A binder to this site on a DUF3168 domain-containing protein from unclassified Bacteroidota faces a mixed chemical problem. Loops carrying both acidic and aromatic side chains lie beside a partly hydrophobic helical surface, so one small protein must accommodate groups that prefer water and groups that prefer burial. All structures here are computed, and each effect on binding is judged from those models rather than measured.

The target sequence is: MKRIYEGVAKLIQDNVFEIAWIDQDTGQLEYYTLRPGLDFPAALIDVSYTDCQNNGAGQEQRCTVEINVRLVFEVWSEANMAAPESVRDLALSFYDIIDKVRLALHARKIATGEVLYRTSVRPERREDGLKVFNMSFRCKTTEK

The starting minibinder, 86 residues long, is: SNREKMDKLQEEIEEVLRNSGHPGAEKVLEKLRERKEKILEKISDLREAVRSFRNIFLNLVVRYMGGKLSAEDMKKINELFEKAMQ

Backbone model:
């Protein structure tokens, strides 16, 4: 899991310069009092093995790996002071950044050789003034 | 060169932000300078570099100024970005 996490984080770091914070998703958006202790825009990465099957008679396993990347943005806190064009331009920047993350990860090989394929992008509804998109990826790996 | 164009763009944005008087403007400028150097190091296409710079700028204004940039100042900045992409 560590190798896959690090590979994904490196691809985002090297290719999406708008992302200010890359970290494991450890509940930073769920467990805070005033605001998360992150810089924004942030990418929070979760890696899980969802299907591990024995590969022959040995100890080797072929695993499906699911990777979720939460892309986290702040929105205008005082929208009545911003020009309407500025609010629109900020929202467009979120979509640009999301697309750059897709381009950095989809059909791309991480350092350990696994190839990532995007499976979904879903907005996440929140009550705390953050705009969050969940971008999911899948790859296969061999555990020895 | 891309450095000359990006340095000029940054200087023009700095003038607008300093004239805005917002206390967060200096932090935006500090972070923007850092990100400009990374962009210039890694992005060779001018339009792509300016587009990334604009995305970063907008998100920094939200972060450090609470989005409190006047419509007049934002219009000036948008014109600077459009000119830089030409």
């Amino acid at each position: 899991m560590k190798r896959i996490y690090e590979g994904v984080a490196k691809l985002i770091q090297d290719n999406v310069f708008e992302i200010a914070w890359i970290d494991q998703d450890t509940g930073q958006l769920e467990y805070y009092t005033l605001r998360p202790g992150l810089d924004f825009p942030a990418a929070l990465i979760d890696v899980s093995y969802t299907d591990c099957q024995n590969n022959g008679a040995g100890q080797e396993q072929r695993c499906t790996v699911e990777i979720n990347v939460r892309l986290v943005f702040e929105v205008w806190s005082e929208a009545n002071m911003a020009a309407p064009e500025s609010v629109r331009d900020l929202a467009l920047s979120f979509y640009d950044i999301i697309d750059k993350v897709r381009l950095a990860l989809h059909a791309r090989k991480i350092a350990t050789g696994e190839v990532l394929y995007r499976t979904s992008v879903r907005p996440e509804r929140r009550e705390d003034g953050l705009k969050v998109f969940n971008m999911s990826f899948r790859c296969k790996t061999t555990e020895k | 060169s891309n450095r000359e164009k990006m340095d000029k763009l940054q200087e023009e944005i700095e003038e607008v932000l300093r004239n805005s008087g917002h206390p967060g403007a200096e932090k935006v400028l500090e972070k923007l300078r850092e990100r400009k150097e990374k962009i210039l190091e890694k992005i060779s296409d001018l339009r792509e570099a300016v587009r990334s710079f604009r995305n970063i700028f907008l998100n920094l204004v939200v972060r450090y100024m609470g989005g409190k940039l006047s419509a007049e100042d934002m219009k000036k900045i948008n014109e600077l970005f459009e000119k830089a992409m030409q």

The binder's third helix makes most of the initial contacts, running from Ser52 beside target Glu18 to Arg63 beside target Asp39. Its second helix and the following loop meet target Phe17. Each mutant is made from the best design so far, called the reference, and is compared with it.

The first mutant carries Ser52→Ala and Tyr64→Phe, and the predicted effect is unfavorable for binding. Both mutations remove a hydroxyl from the third helix. In the reference, Ser52 hydrogen-bonds to target Glu18 and Lys100, while Tyr64 only grazes target Asp39. Losing the serine's bonds may matter, but the mutant cannot be placed reliably on the target, and neither mutation is kept.

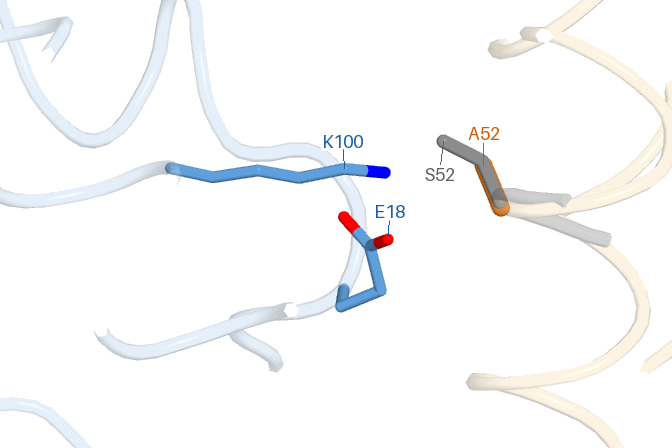
Ser52→Ala beside target Glu18 and Lys100, with the old side chain gray, the new one orange and target residues blue. Here and below, any dashes link polar atoms that lie close in one sampled model; the text counts only contacts that most of the models share.

Consider Asn59→Tyr with Tyr64→Gln. The pair is predicted to hurt binding severely. Asn59, midway along the third helix, rests against target Pro41 and hydrogen-bonds to Ser93. Tyrosine brings a large ring with a polar tip that may be hard to accommodate there, although without a dependable model of the complex this remains a guess. The starting design stays the reference.

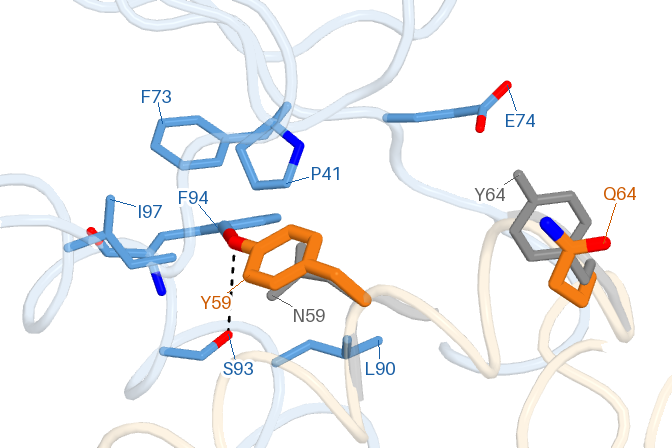
Asn59→Tyr and Tyr64→Gln, with target residues including Pro41, Phe73, Ser93 and Phe94.

Versus the reference, the mutant with Asn55→Thr, Asn59→Phe and Leu69→Ile is predicted to bind better. Phe59 gives up the hydrogen bond to target Ser93 but reaches beyond Pro41 to Phe73, Leu90, Phe94 and Ile97, a hydrophobic pocket well suited to a nonpolar ring. Thr55 still touches target Glu18, though without the asparagine's hydrogen bond. In the loop after the third helix, Ile69 settles against target Trp76, whereas leucine only brushed Met81.

Filling the pocket is a plausible source of the gain, but this mutant cannot separate the three contributions. All three mutations pass into the new reference.

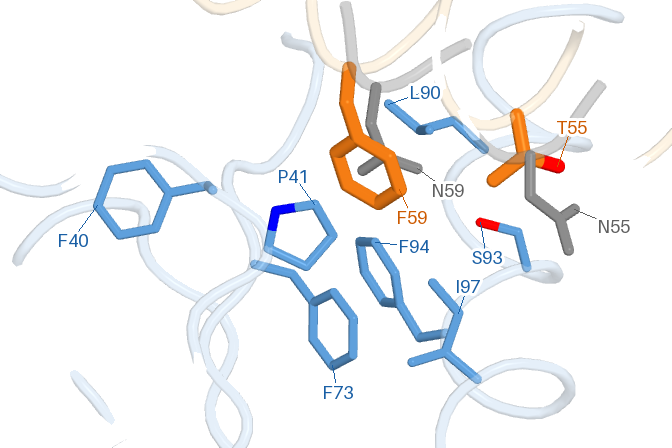
Asn59→Phe and Asn55→Thr, with target Phe40, Pro41, Phe73, Leu90, Ser93, Phe94 and Ile97.

For Arg54→Asp, the computed effect is strongly unfavorable. Arg54, on the third helix, lies against target Asp89 and forms a salt bridge with it. Aspartate is shorter and reverses the charge, probably turning attraction into repulsion, and no convincing bound arrangement emerges. Because this mutation is made alone, the loss can be assigned to it. Arginine stays.

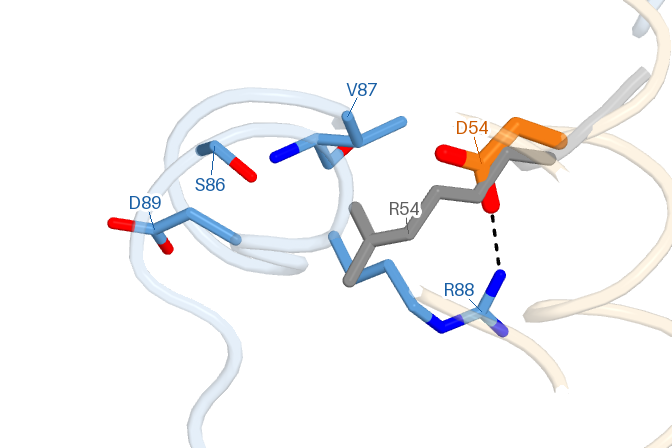
Arg54→Asp near target Ser86, Val87, Arg88 and Asp89.

Now take Arg63→Tyr, which is expected to hurt binding. The arginine sits near a like charge, the target's Arg35, but also forms a salt bridge with target Asp39. Tyrosine preserves a hydrogen bond to the backbone of target Leu38 and lies against the target's Arg35, Asp39 and Phe40. The added packing apparently does not make up for the lost positive charge in this acidic neighborhood, and the reference is unchanged.

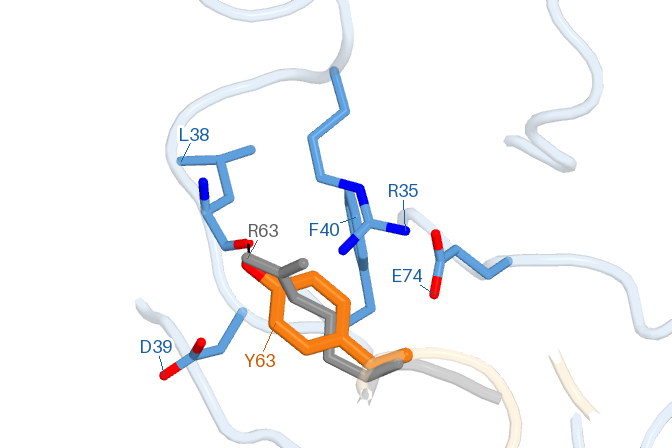
Arg63→Tyr among target Arg35, Leu38, Asp39, Phe40 and Glu74.

Compared with the reference, Lys42→Pro binds better in the prediction. This residue lies in the loop after the second helix and touches target Phe17 both before and after, so the contacts do not explain the gain. Proline restricts the backbone and might steady the loop in a useful shape. The mutation is carried forward.

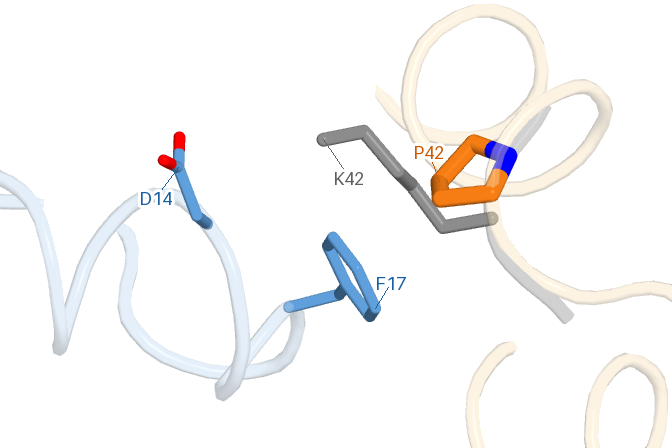
Lys42→Pro beside target Asp14 and Phe17.

With Gln10→Tyr, Phe59→Val and Val62→Ala, the modelled effect is highly unfavorable. Gln10, on the first helix, has no lasting contact with the target. The other two mutations shrink interface residues: Phe59 occupies the hydrophobic pocket, and Val62 leans on target Glu74 and Trp76. Lost packing is a reasonable inference, though the mutant has no trustworthy placement to inspect. It is set aside.

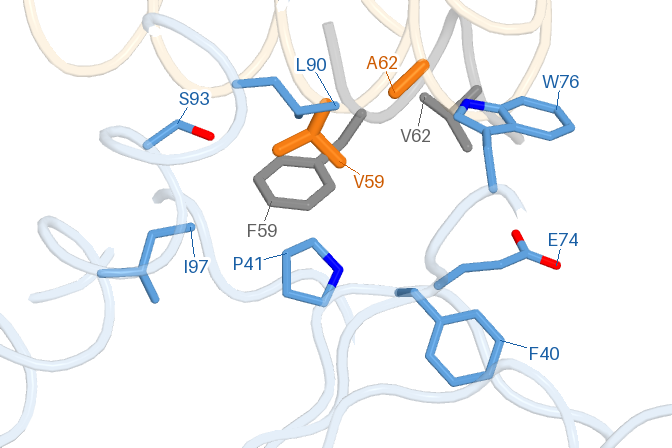
Phe59→Val and Val62→Ala, with target residues including Pro41, Glu74, Trp76, Leu90 and Ile97.

Let's look at Ile39→Leu with Ser52→Ile. Together they are predicted to help binding. Position 39, on the second helix, touches target Phe17 with either side chain. Ile52 trades the serine's hydrogen bonds for packing against target Phe17 and Glu18, joining binder Leu39, Pro42 and Ile43 around the aromatic ring. Surface hydrogen bonds must compete with water, so a fuller nonpolar cover may be worth more here.

Elsewhere, binder Lys31 gains a salt bridge to target Asp39, and binder Phe59 and Arg63 now meet target Phe40. Both mutations enter the reference.

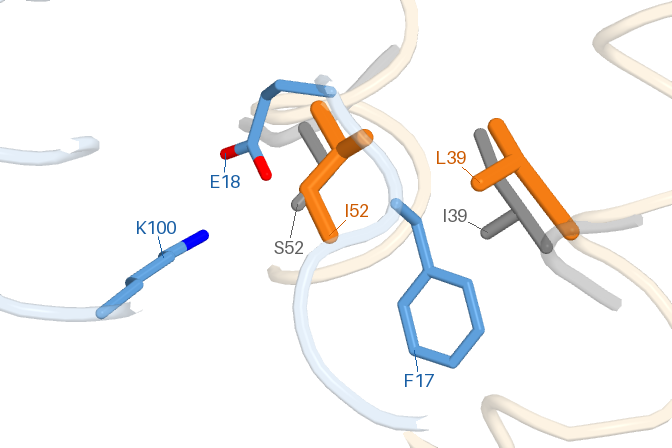
Ser52→Ile and Ile39→Leu, with target Phe17, Glu18 and Lys100.

Against this reference, the binder with Arg35→Ile and Arg63→His is predicted to bind worse. The binder's Arg35 reaches from the second helix to hydrogen-bond with the backbone of target Phe17, Glu18 and Ile19. An isoleucine side chain cannot donate such bonds, and it finds no steady partner. His63 keeps contact with target Phe40 but exchanges the hydrogen bond to Leu38 for one to Glu74. Either mutation could be costly, and neither is retained.

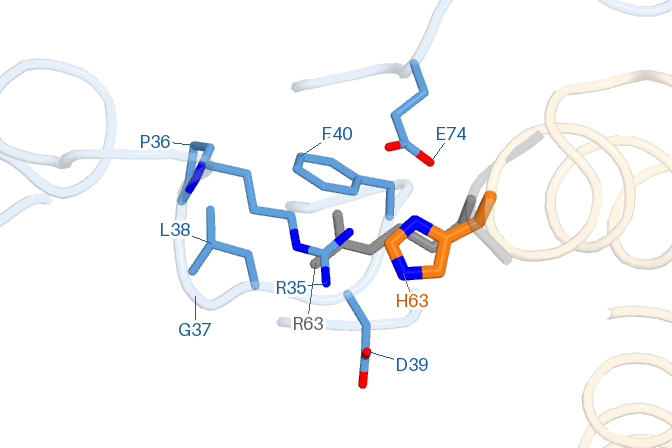
Arg63→His beside the target loop from Arg35 to Phe40 and target Glu74.

For Phe59→Leu, Val62→Thr and Arg63→Leu together, the predicted effect is very unfavorable. Leu59 still touches target Pro41 and Leu90 but no longer reaches Phe40, Phe73, Phe94 or Ile97, suggesting that hydrophobicity without the ring's size and shape is insufficient. Thr62 loses contact with target Glu74, Leu63 loses the bond to target Leu38, and the binder's following loop lets go of target Trp76. The reference stands.

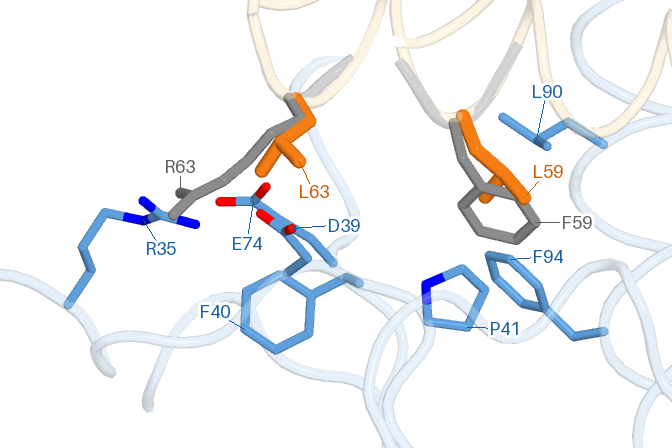
Phe59→Leu and Arg63→Leu, with target residues including Asp39, Phe40, Pro41, Leu90 and Phe94.

Turn to Ile52→Asn, which is computed to hurt binding greatly. Asparagine hydrogen-bonds to target Lys100, as the original serine did, but abandons the packing against Phe17 and Glu18. Binder Ile43 also loses target Phe17, and binder Thr55 loses Glu18. This single mutation suggests that nonpolar packing at position 52 supports neighboring contacts and outweighs the recovered hydrogen bond. Isoleucine remains.

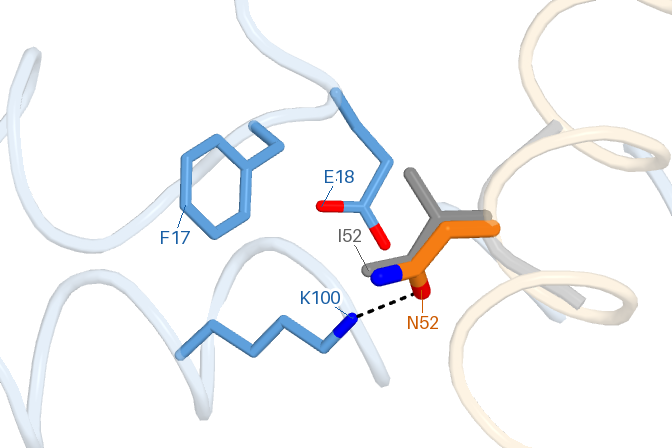
Ile52→Asn with target Phe17, Glu18 and Lys100.

Relative to the reference, the mutant with Lys31→Tyr, Pro42→Phe and Lys68→Met is expected to bind far worse. Tyr31 forfeits the salt bridge to target Asp39, while Met68 picks up a contact with target Asn80. Phe42 touches target Phe17 as proline did, but binder Ile43 no longer does, and binder Arg35 loses its hold on target Glu18 and Ala20. The lost charge pair and a disturbed fit around Phe17 may both contribute. None of these mutations is kept.

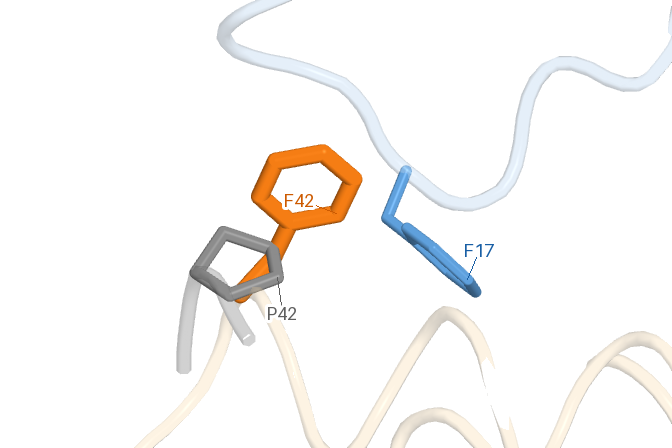
Pro42→Phe next to target Phe17.

The binder mutations Arg35→Gln and Leu58→Ile have a strongly unfavorable predicted effect. Glutamine can donate hydrogen bonds, but it is shorter than arginine and uncharged, and here it merely skims target Phe17 without bonding to the loop backbone. On the third helix, Leu58 sat against target Leu90, whereas the differently branched isoleucine hardly reaches Leu90 or Asp89. Both changes appear to loosen the fit, and the reference is retained.

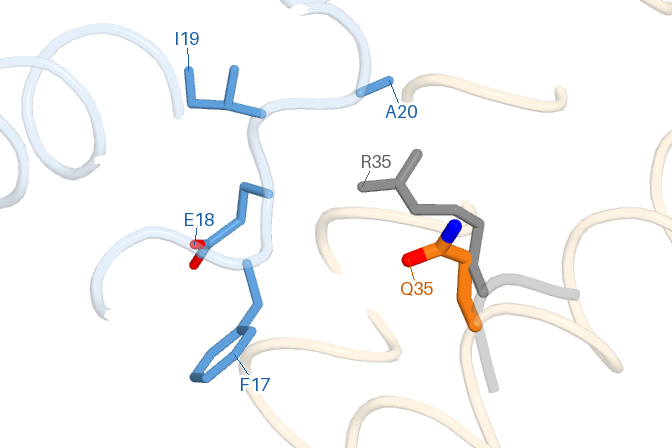
Binder Arg35→Gln beside target Phe17, Glu18, Ile19 and Ala20.

Next consider Thr55→Asn, Phe59→Ala and Tyr64→Trp. In the model, they hurt binding badly. Asn55 recovers its original hydrogen bond to target Glu18, but Ala59 leaves the pocket largely empty, with only glancing contact at target Phe40 and Pro41. Trp64 loses the hydrogen bond that Tyr64 now makes to target Asp39. The vacated pocket is a likely cause, though not an isolated one, and the mutant is dropped.

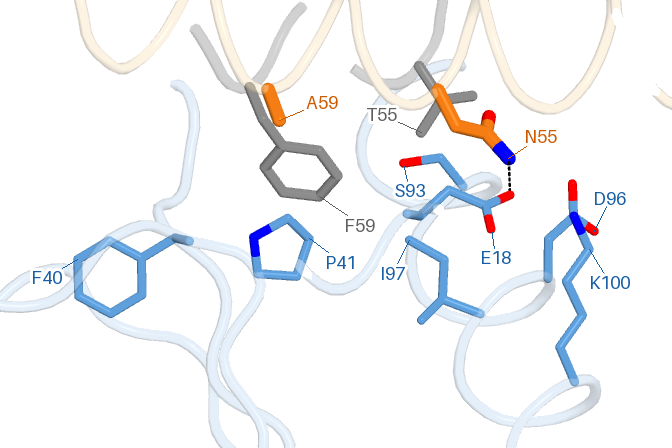
Phe59→Ala and Thr55→Asn, with target residues including Glu18, Phe40, Pro41, Ser93 and Ile97.

Versus the reference, a binder carrying Arg35→Leu, Ile52→Phe and Asn78→Arg is predicted to bind much worse. No reliable complex results, so only the old contacts offer clues. Leucine cannot reproduce the arginine's bonds to the target backbone, phenylalanine may crowd target Phe17 and Glu18, and Arg78 replaces a fourth-helix asparagine that hydrogen-bonds to target Ser86. All three mutations are left behind.

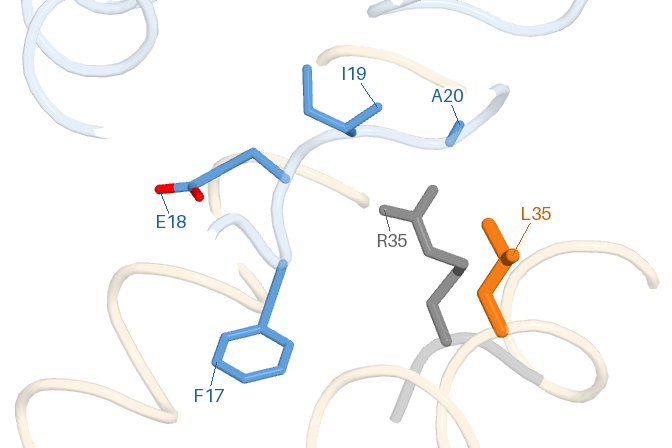
Binder Arg35→Leu, overlaid on the earlier design's pose, with target Phe17, Glu18, Ile19 and Ala20.

For Phe59→Gln with Asn78→Leu, the computed effect is strongly unfavorable. Gln59 retains only target Pro41 from the ring's set of partners and offers a polar amide to a nonpolar pocket. Leu78 cannot hydrogen-bond to target Ser86 and scarcely reaches it. Binder Arg54 also loses its bond to Ser86, and binder Lys31 its salt bridge to target Asp39, suggesting a wider loosening. Neither mutation is adopted.

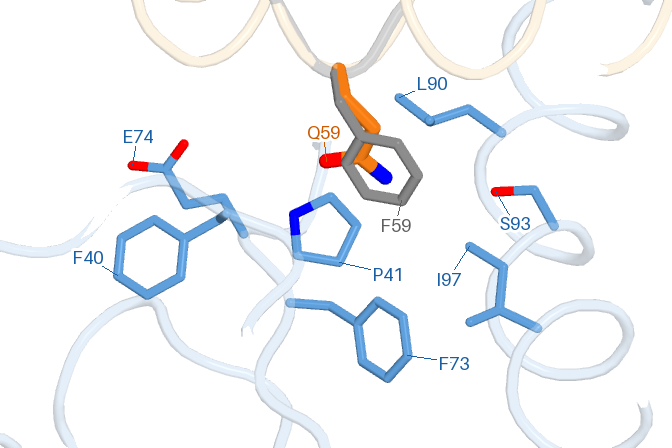
Phe59→Gln with target residues including Phe40, Pro41, Phe73, Leu90 and Ile97.

The best design overall therefore carries Ile39→Leu, Lys42→Pro, Ser52→Ile, Asn55→Thr, Asn59→Phe and Leu69→Ile. It is predicted to bind far better than the starting design, and its interface is modelled with confidence.

Its sequence is: SNREKMDKLQEEIEEVLRNSGHPGAEKVLEKLRERKEKLLEPISDLREAVRIFRTIFLFLVVRYMGGKISAEDMKKINELFEKAMQ

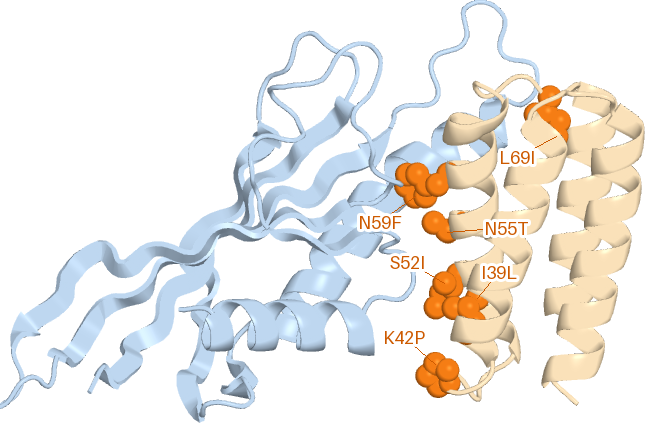
The whole final complex, with the target pale blue, the binder pale orange and side chains that differ from the start shown as orange spheres.

The predictions favor a binder that fits two hydrophobic features of this target. For the pocket formed by target Phe40, Pro41, Phe73, Leu90, Phe94 and Ile97, they favor phenylalanine at binder position 59. Mutants with smaller or more polar replacements there all fare much worse, although each also carries other mutations. Around target Phe17, they favor a nonpolar cluster of binder Leu39, Pro42, Ile43 and Ile52, with single mutations supporting the proline and Ile52. Binder Leu58 adds packing against target Leu90, and binder Val61, Val62 and Ile69 cover target Trp76.

Around these patches, the models favor long, positively charged binder side chains: Arg54 for target Asp89, Arg63 for the backbone of target Leu38 and, on less direct evidence, Arg35 for the backbone of target Phe17 to Ile19 and Lys31 for target Asp39. They argue against putting an acid at position 54, shortening the side chain at position 35, emptying the pocket, or exchanging the packing at position 52 for a surface hydrogen bond.